How can a helical binder cover a greasy patch of β-sheet while also satisfying the charged and polar loops around it? That is the problem posed by this site on a lipocalin/cytosolic fatty-acid binding domain-containing protein from Ditrysia.

Target sequence: MYRGILVFLTIYLTTSEAVTNSTNCGYFQADFDLISALGTWHVVAIIPEKLFPDKDVTCYKMEISETDEAGLRWLINRTTHGPQNKSIIADVKGTIVRQRYHTEHPFDVWSKSTAGIKGCFQQVLSLDLDKNRIHKTLAHDAMMQLHIVDSKDGSSPFLMQMLWGKLISVVVYRRNQGITEEQLKPIFELATKIRGPQRLPKICDNPLKDILLQ

Starting minibinder, 94 residues: NIDEEIMNFLLKLAEDFAEVLTYYYDENSDDEMLISHLINKLLASLEVKKKDIKNKKYKALVEKTHKELENAKSLKEAIEVIKKFIKETKKLMQ

Predicted complex (target, then binder):
Amino acid sequence: MYRGILVFLTIYLTTSEAVTNSTNCGYFQADFDLISALGTWHVVAIIPEKLFPDKDVTCYKMEISETDEAGLRWLINRTTHGPQNKSIIADVKGTIVRQRYHTEHPFDVWSKSTAGIKGCFQQVLSLDLDKNRIHKTLAHDAMMQLHIVDSKDGSSPFLMQMLWGKLISVVVYRRNQGITEEQLKPIFELATKIRGPQRLPKICDNPLKDILLQ
Amino acid sequence: NIDEEIMNFLLKLAEDFAEVLTYYYDENSDDEMLISHLINKLLASLEVKKKDIKNKKYKALVEKTHKELENAKSLKEAIEVIKKFIKETKKLMQ
Repeated sequence: MYRGILVFLTIYLTTSEAVTNSTNCGYFQADFDLISALGTWHVVAIIPEKLFPDKDVTCYKMEISETDEAGLRWLINRTTHGPQNKSIIADVKGTIVRQRYHTEHPFDVWSKSTAGIKGCFQQVLSLDLDKNRIHKTLAHDAMMQLHIVDSKDGSSPFLMQMLWGKLISVVVYRRNQGITEEQLKPIFELATKIRGPQRLPKICDNPLKDILLQ
Repeated sequence: NIDEEIMNFLLKLAEDFAEVLTYYYDENSDDEMLISHLINKLLASLEVKKKDIKNKKYKALVEKTHKELENAKSLKEAIEVIKKFIKETKKLMQ
């Protein structure tokens, strides 16, 4: 009787604390290799965030490229809103990646790796809106994590992207479009283990929607 | 004053986010990924910067805004929370 109560309390406490510490990617050590991550990735599934629980998954592609300190400083100098923005990323050491999202309104995010936590990146968002020509460098406190997951059946790997913080959103990518529920199940279980209870995932099932939105 | 520098930073960030999010809301955009990145970045900044604020009224406002934004259930609600933060911050800093 008392042993059952202790086990229940331990499980309850563990699950309630699983989504914490956004500044350090929950101390999760991802499997990340830059060479393996470079190039084009297709969205195959999303674990939806609370703002968009019923939205259909858009089949977009995302490109990862390596950039350098000069490119990042150039961006900061054009778009900064004050000294704190410059100081956040002014002394950039480590891996610098660029992610281009080919969504309805294409945008870029530049990120620098953090020391001591694999695959954990501090993000910068840059917007180029054709109609308004708005170029903004926004807050740099957001953390994003990239985790490469090998498939057990020898097929192409998954890229699992986690946006850390109170907004729980996971994006699952592959090199080719398409995923089965059987392939997605272990990815969803992994996301739940890392971040705590998750909303049910949604599979991207309309690749023609991306083409029409381009 | 460090507290005022932090609050001015958060205010300018909130103003930029309200402008961009309102633009996408008015266009009925379904660009979920971009909207998620914007809101997550604002949430992250509120969470991180509140730890450095010493003025109790400023800190309470940032904490309230973080909680309301974290619990928003639509883009419209998120925009309303951000606009409320802008208005209350300007009033409090005068």

Every complex here is a model, and every binding outcome is a prediction drawn from such models, not a measurement. Each mutant is built on and compared with the reference, the best design so far. Replacements are always in the binder.

## Mutant 1

What follows from M to E at position 33, A to R at 72 and K to M at 73? Predicted binding is far weaker. M33, in helix 2, lay against target Y60, Y101 and V171, while the two loop residues had little or no contact. Charge in that hydrophobic patch is a plausible cause, but the replacements come together and the mutant cannot be placed reliably.

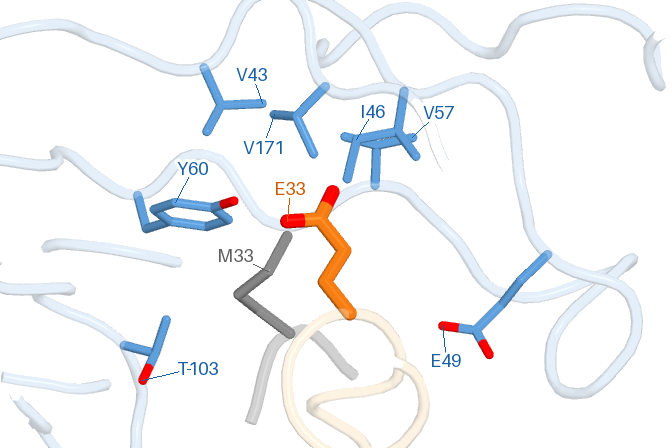
M to E at position 33, overlaid on the reference pose near target Y60 and V171, with the old side chain gray, the new orange and target residues blue. Dashes in these pictures mark polar contacts in a single prediction; the discussion ignores those that don't recur across predictions.

## Mutant 2

How do Y to F at position 23, M to H at 33 and L to I at 38 fare? The mutant comes out behind in the prediction. F23 adds target H105 and I134 to its L129 contact. H33 leaves the target tyrosines and hydrogen-bonds to Q161 and S169, while I38 loosens its hold on target L125. The binder shifts, and the new polar bonds may not repay the lost packing.

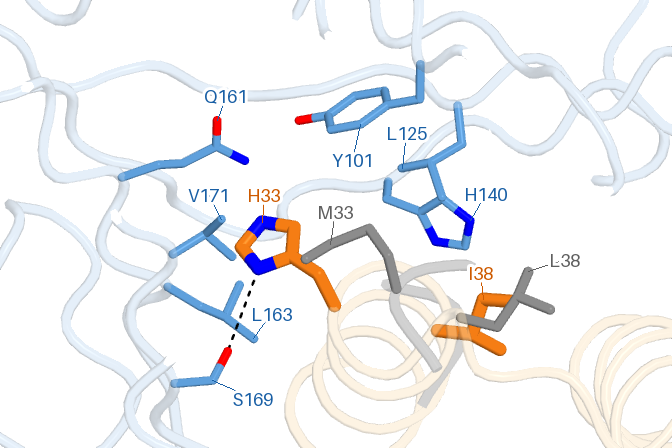
M to H at position 33 and L to I at 38, with target Y101, L125, Q161 and S169.

## Mutant 3

What does M to E at position 33 do alone? Predicted binding is again far weaker, with no dependable pose. This replacement is enough for a large loss, probably because a carboxylate is poorly solvated in methionine's hydrophobic surroundings.

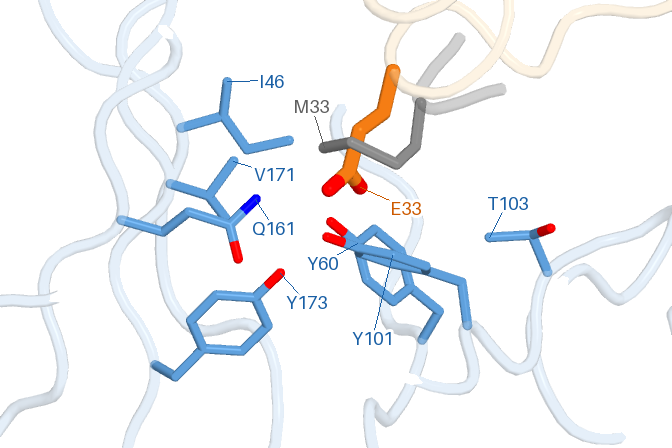
M to E at position 33, overlaid on the reference pose beside target Y60, Y101 and V171.

## Mutant 4

What about K to I at position 41, S to Y at 45 and E to Y at 70? Together they weaken predicted binding. I41 keeps target L125 but leaves A142, and Y70 adds target K50. Y45 rests on target H140, giving up serine's hydrogen bond to D141. That bond may matter, though its effect is not isolated.

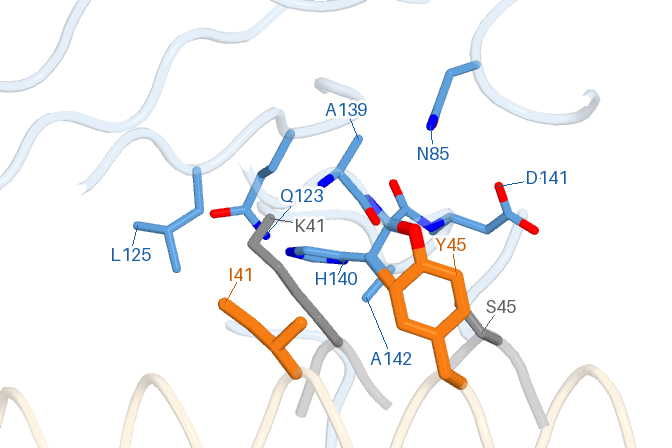
K to I at position 41 and S to Y at 45, with target L125, H140 and D141.

## Mutant 5

Does M to V at position 33 change things? The prediction is about level, so the starting design remains the reference. Valine keeps target Y60 and exchanges Y101 and V171 for T103 and F107. The patch apparently accepts more than one nonpolar shape.

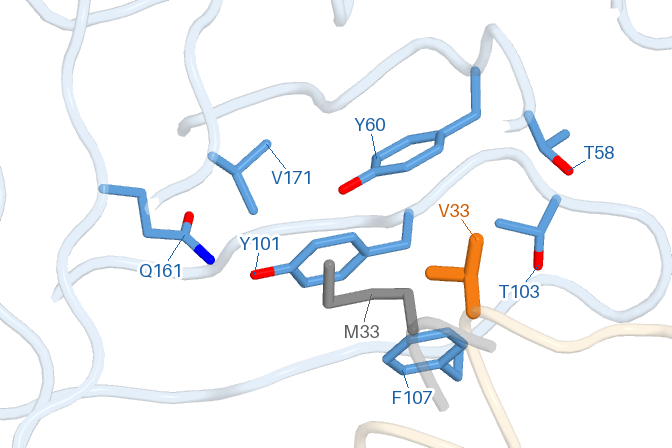
M to V at position 33, with target Y60, T103 and F107.

## Mutant 6

Where do E to I at position 5, E to D at 47 and V to H at 48 lead? This mutant falls behind in the prediction. V48 sat against target T23 and D141, E47 only grazed the target, and E5 had no lasting contact. With the new pose uncertain, contacts cannot explain the loss.

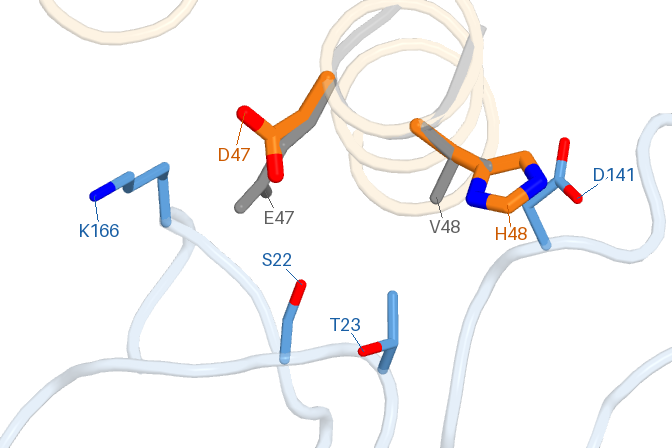
E to D at position 47 and V to H at 48, overlaid on the reference pose near target T23, D141 and K166.

## Mutant 7

What happens with K to V at position 41? Predicted binding is far stronger, and this becomes the reference. Lysine touched target L125 and A142, whereas valine keeps only L125. The binder shifts, bringing its L13 and D16 to target T137 and breaking D16's salt bridge to target K136. Removing a long, charged side chain beside a leucine may allow better seating. Isoleucine also removed that charge in mutant 4, where its size or the accompanying replacements may have masked a benefit.

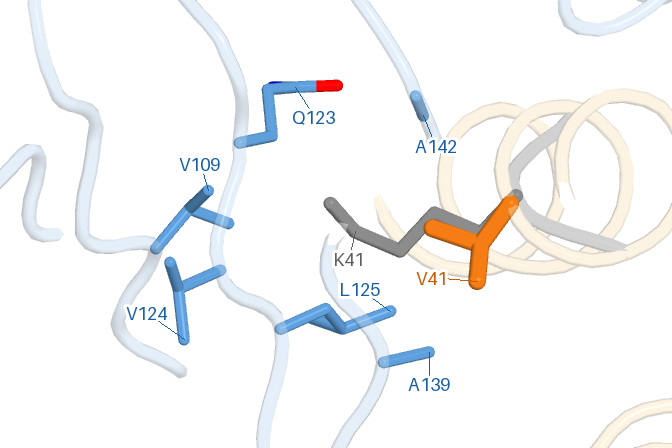
K to V at position 41, with target L125 and A142.

## Mutant 8

How does the design respond to F to I at position 17, V to A at 41 and K to R at 49? It comes out ahead in the prediction, and all three carry forward. I17 loses phenylalanine's contact with target L127, and position 41 moves from target L125 to H140. R49 keeps the salt bridge to target D141 and adds a hydrogen bond to Q84. Arginine's broad charged head suits such double duty, but the credit cannot be divided.

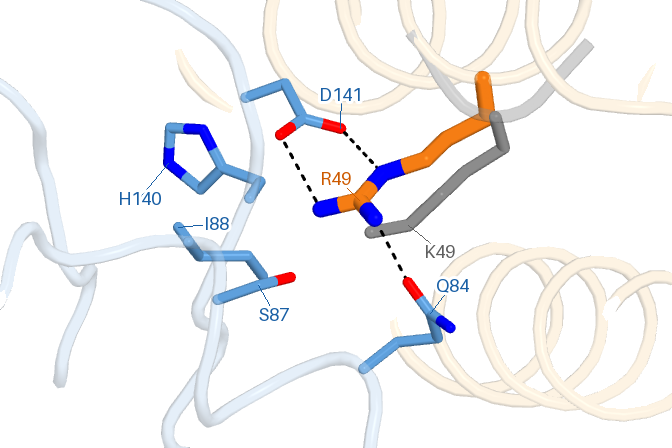
K to R at position 49, with target Q84 and D141.

## Mutant 9

What is the effect of L to W at position 34? The prediction puts it far behind. Leucine fitted against target F107, L125 and L127, while tryptophan retains only F107. Its rigid rings are probably too bulky for this part of the sheet.

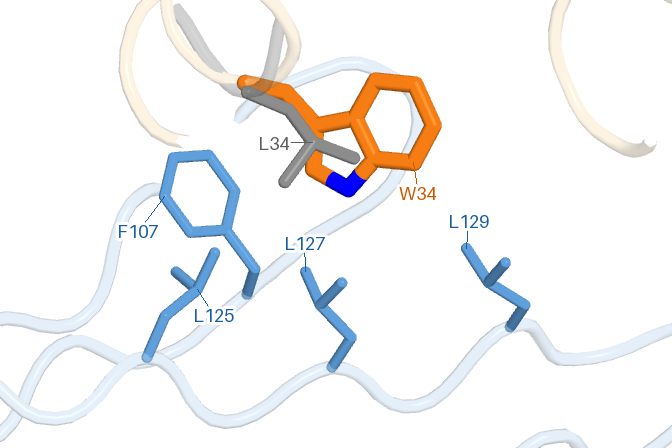
L to W at position 34, with target F107, L125 and L127.

## Mutant 10

What comes of Y to S at position 24 and L to W at 43? Predicted binding is weaker. Tyrosine lay on target H105 and L129, which serine scarcely reaches. W43 extends leucine's contact with target K166 to G165 and L167. Lost packing at 24 may outweigh that gain, though either replacement could be responsible.

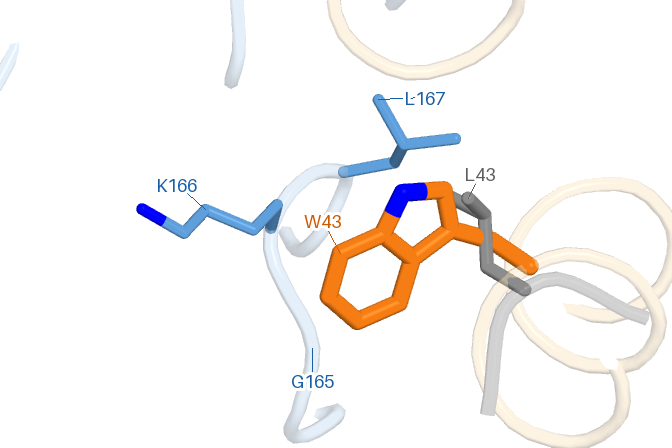
L to W at position 43, with target G165, K166 and L167.

## Mutant 11

How do D to K at position 30 and S to A at 36 compare? Predicted binding is essentially unchanged, and the reference stays. K30 gives up aspartate's salt bridge to target K55 and meets T58, while A36 adds target L167 to its I168 contact. The bridge seems dispensable, or the new contacts compensate.

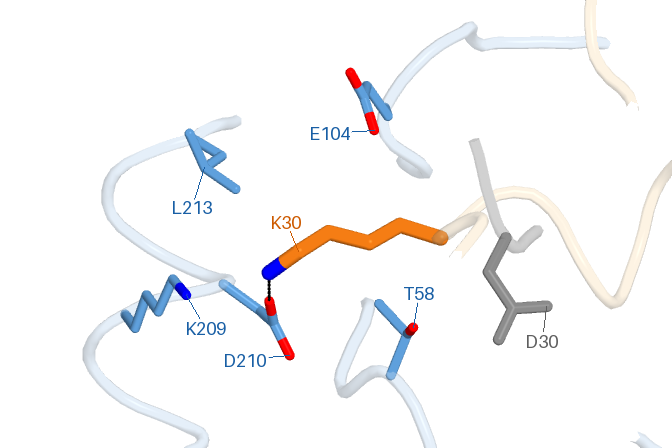
D to K at position 30, with the old binder overlaid on the new pose near target T58 and E104.

## Mutant 12

What do N to W at position 40, L to Y at 43 and S to R at 45 bring? The result is far weaker predicted binding. N40 touched target G165, whereas W40 spreads widely, reaching Q123, M143 and W164. Position 43 moves from target K166 to L167, and R45 swaps serine's hydrogen bonds to target D141 for a salt bridge. Binder M33 also loses target V171, so the added bulk may disturb the fit elsewhere.

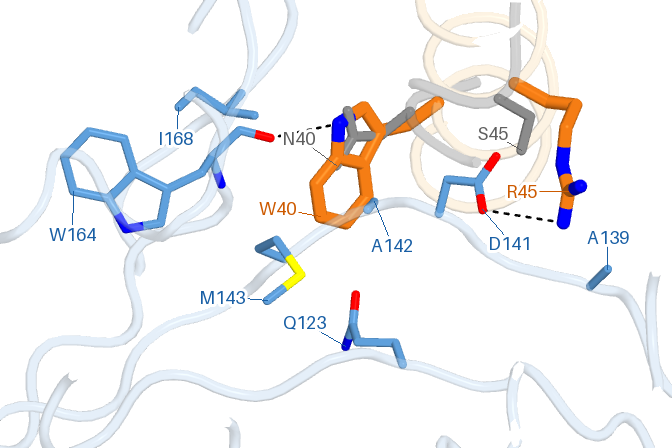
N to W at position 40 and S to R at 45, with target Q123, D141 and W164.

## Mutant 13

And K to T at position 12 with E to I at 32? They roughly tie with the reference in the prediction and are not kept. T12 settles on target H81, which lysine only brushed. I32 keeps target F52 and trades the K55 salt bridge for P53 and L167, perhaps an even exchange.

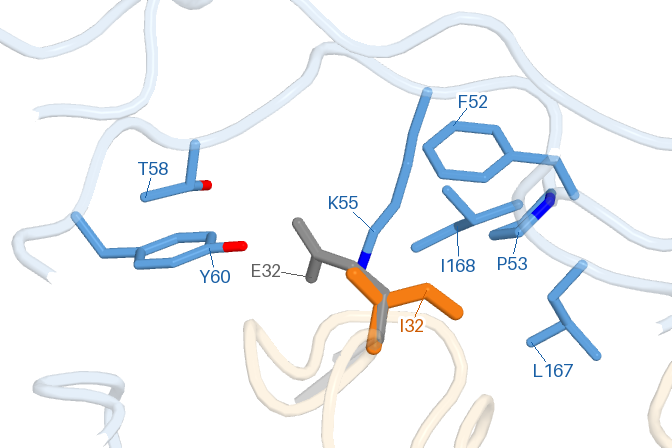
E to I at position 32, with target F52, P53, K55 and L167.

## Mutant 14

How do Y to L at position 24 and E to Y at 32 turn out? Predicted binding is stronger, making this the reference. L24 holds target H105 but releases L129. Y32 loses the salt bridge to target K55 and lies against F52 and I168. An aromatic ring may suit these nonpolar loop residues, though neither replacement is tested alone and binder D16 also gains target T80 and H81.

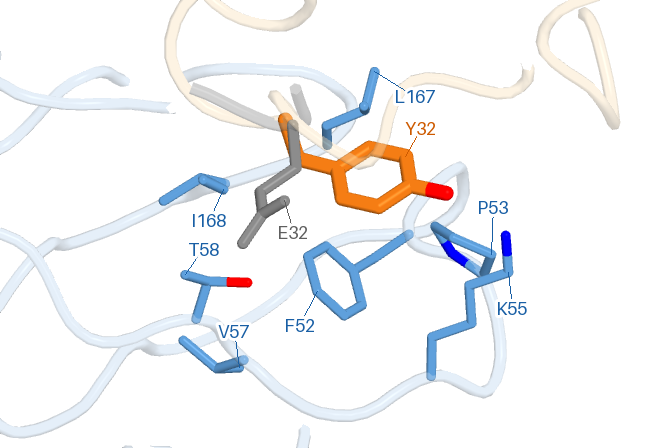
E to Y at position 32, with target F52, K55 and I168.

## Mutant 15

What results from I to M at position 35 and N to F at 40? The prediction hardly moves, and the reference stands. M35 loses isoleucine's contact with target L167. F40 exchanges a hydrogen bond to the target's L163 backbone for packing against L163, L167, I168 and S169. Gains and losses may cancel.

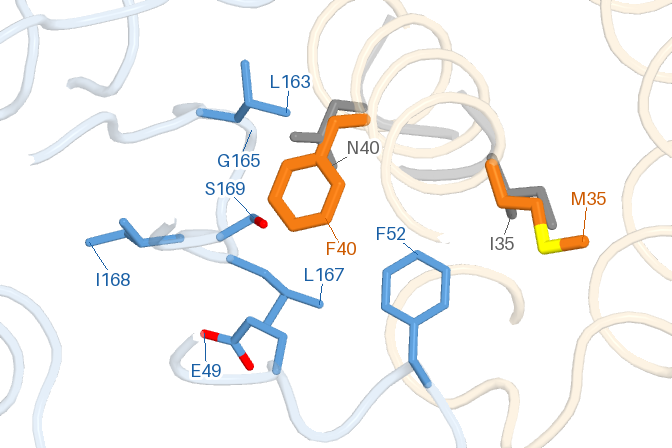
N to F at position 40 and I to M at 35, with target F52, L163 and L167.

## Mutant 16

Where do N to L at position 40 and S to N at 45 land? They come out behind in the prediction. L40 drops the bond to target L163 and touches S22, H140 and A142. N45 bonds to the target backbone at A139 and H140, abandoning serine's grip on D141. Either lost attachment could account for the decline.

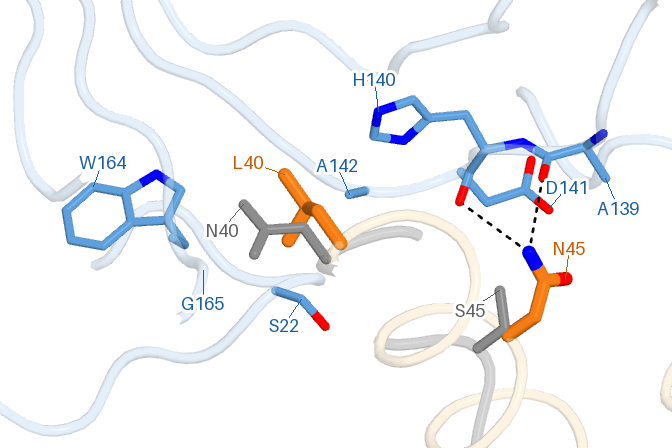
N to L at position 40 and S to N at 45, with target A139, H140, D141 and A142.

## The resulting design

Mutant 14 is the best overall, with far stronger predicted binding than the start and a confidently modeled interface. It differs from the start by I17, L24, Y32, A41 and R49.

Final sequence: NIDEEIMNFLLKLAEDIAEVLTYLYDENSDDYMLISHLINALLASLEVRKKDIKNKKYKALVEKTHKELENAKSLKEAIEVIKKFIKETKKLMQ

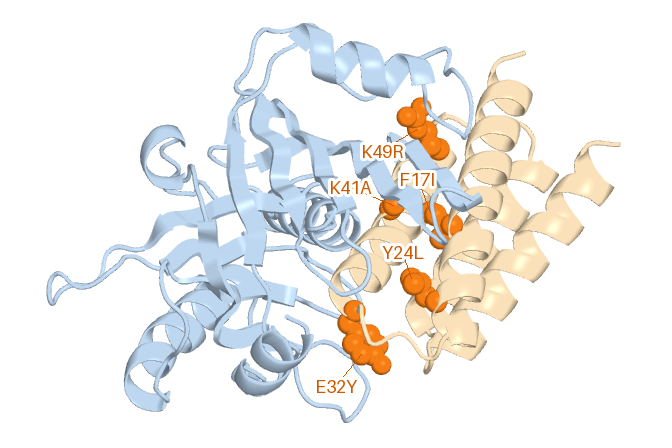
The whole final complex, with the target pale blue, the binder pale orange and side chains that differ from the start as orange spheres.

## What this target wants

The predictions favor a binder whose second helix lays moderately sized side chains on the sheet: methionine or valine at 33 and leucine at 34, alongside H37 and L38. Position 41 does best small and uncharged, with valine giving the clearest single gain and alanine present in the best design.

Around this core, the favored design pairs S45 and R49 with target D141, and D16 and E19 with target K136. Tyrosine at 32, beside target F52 and I168, is favored together with leucine at 24.

The predictions argue most directly against glutamate at 33 and tryptophan at 34. Every mutant that replaces S45 also falls behind, though always with other changes. Large rings at 40 or 43 bring no predicted gain in the combinations tried, even when they touch more of the target.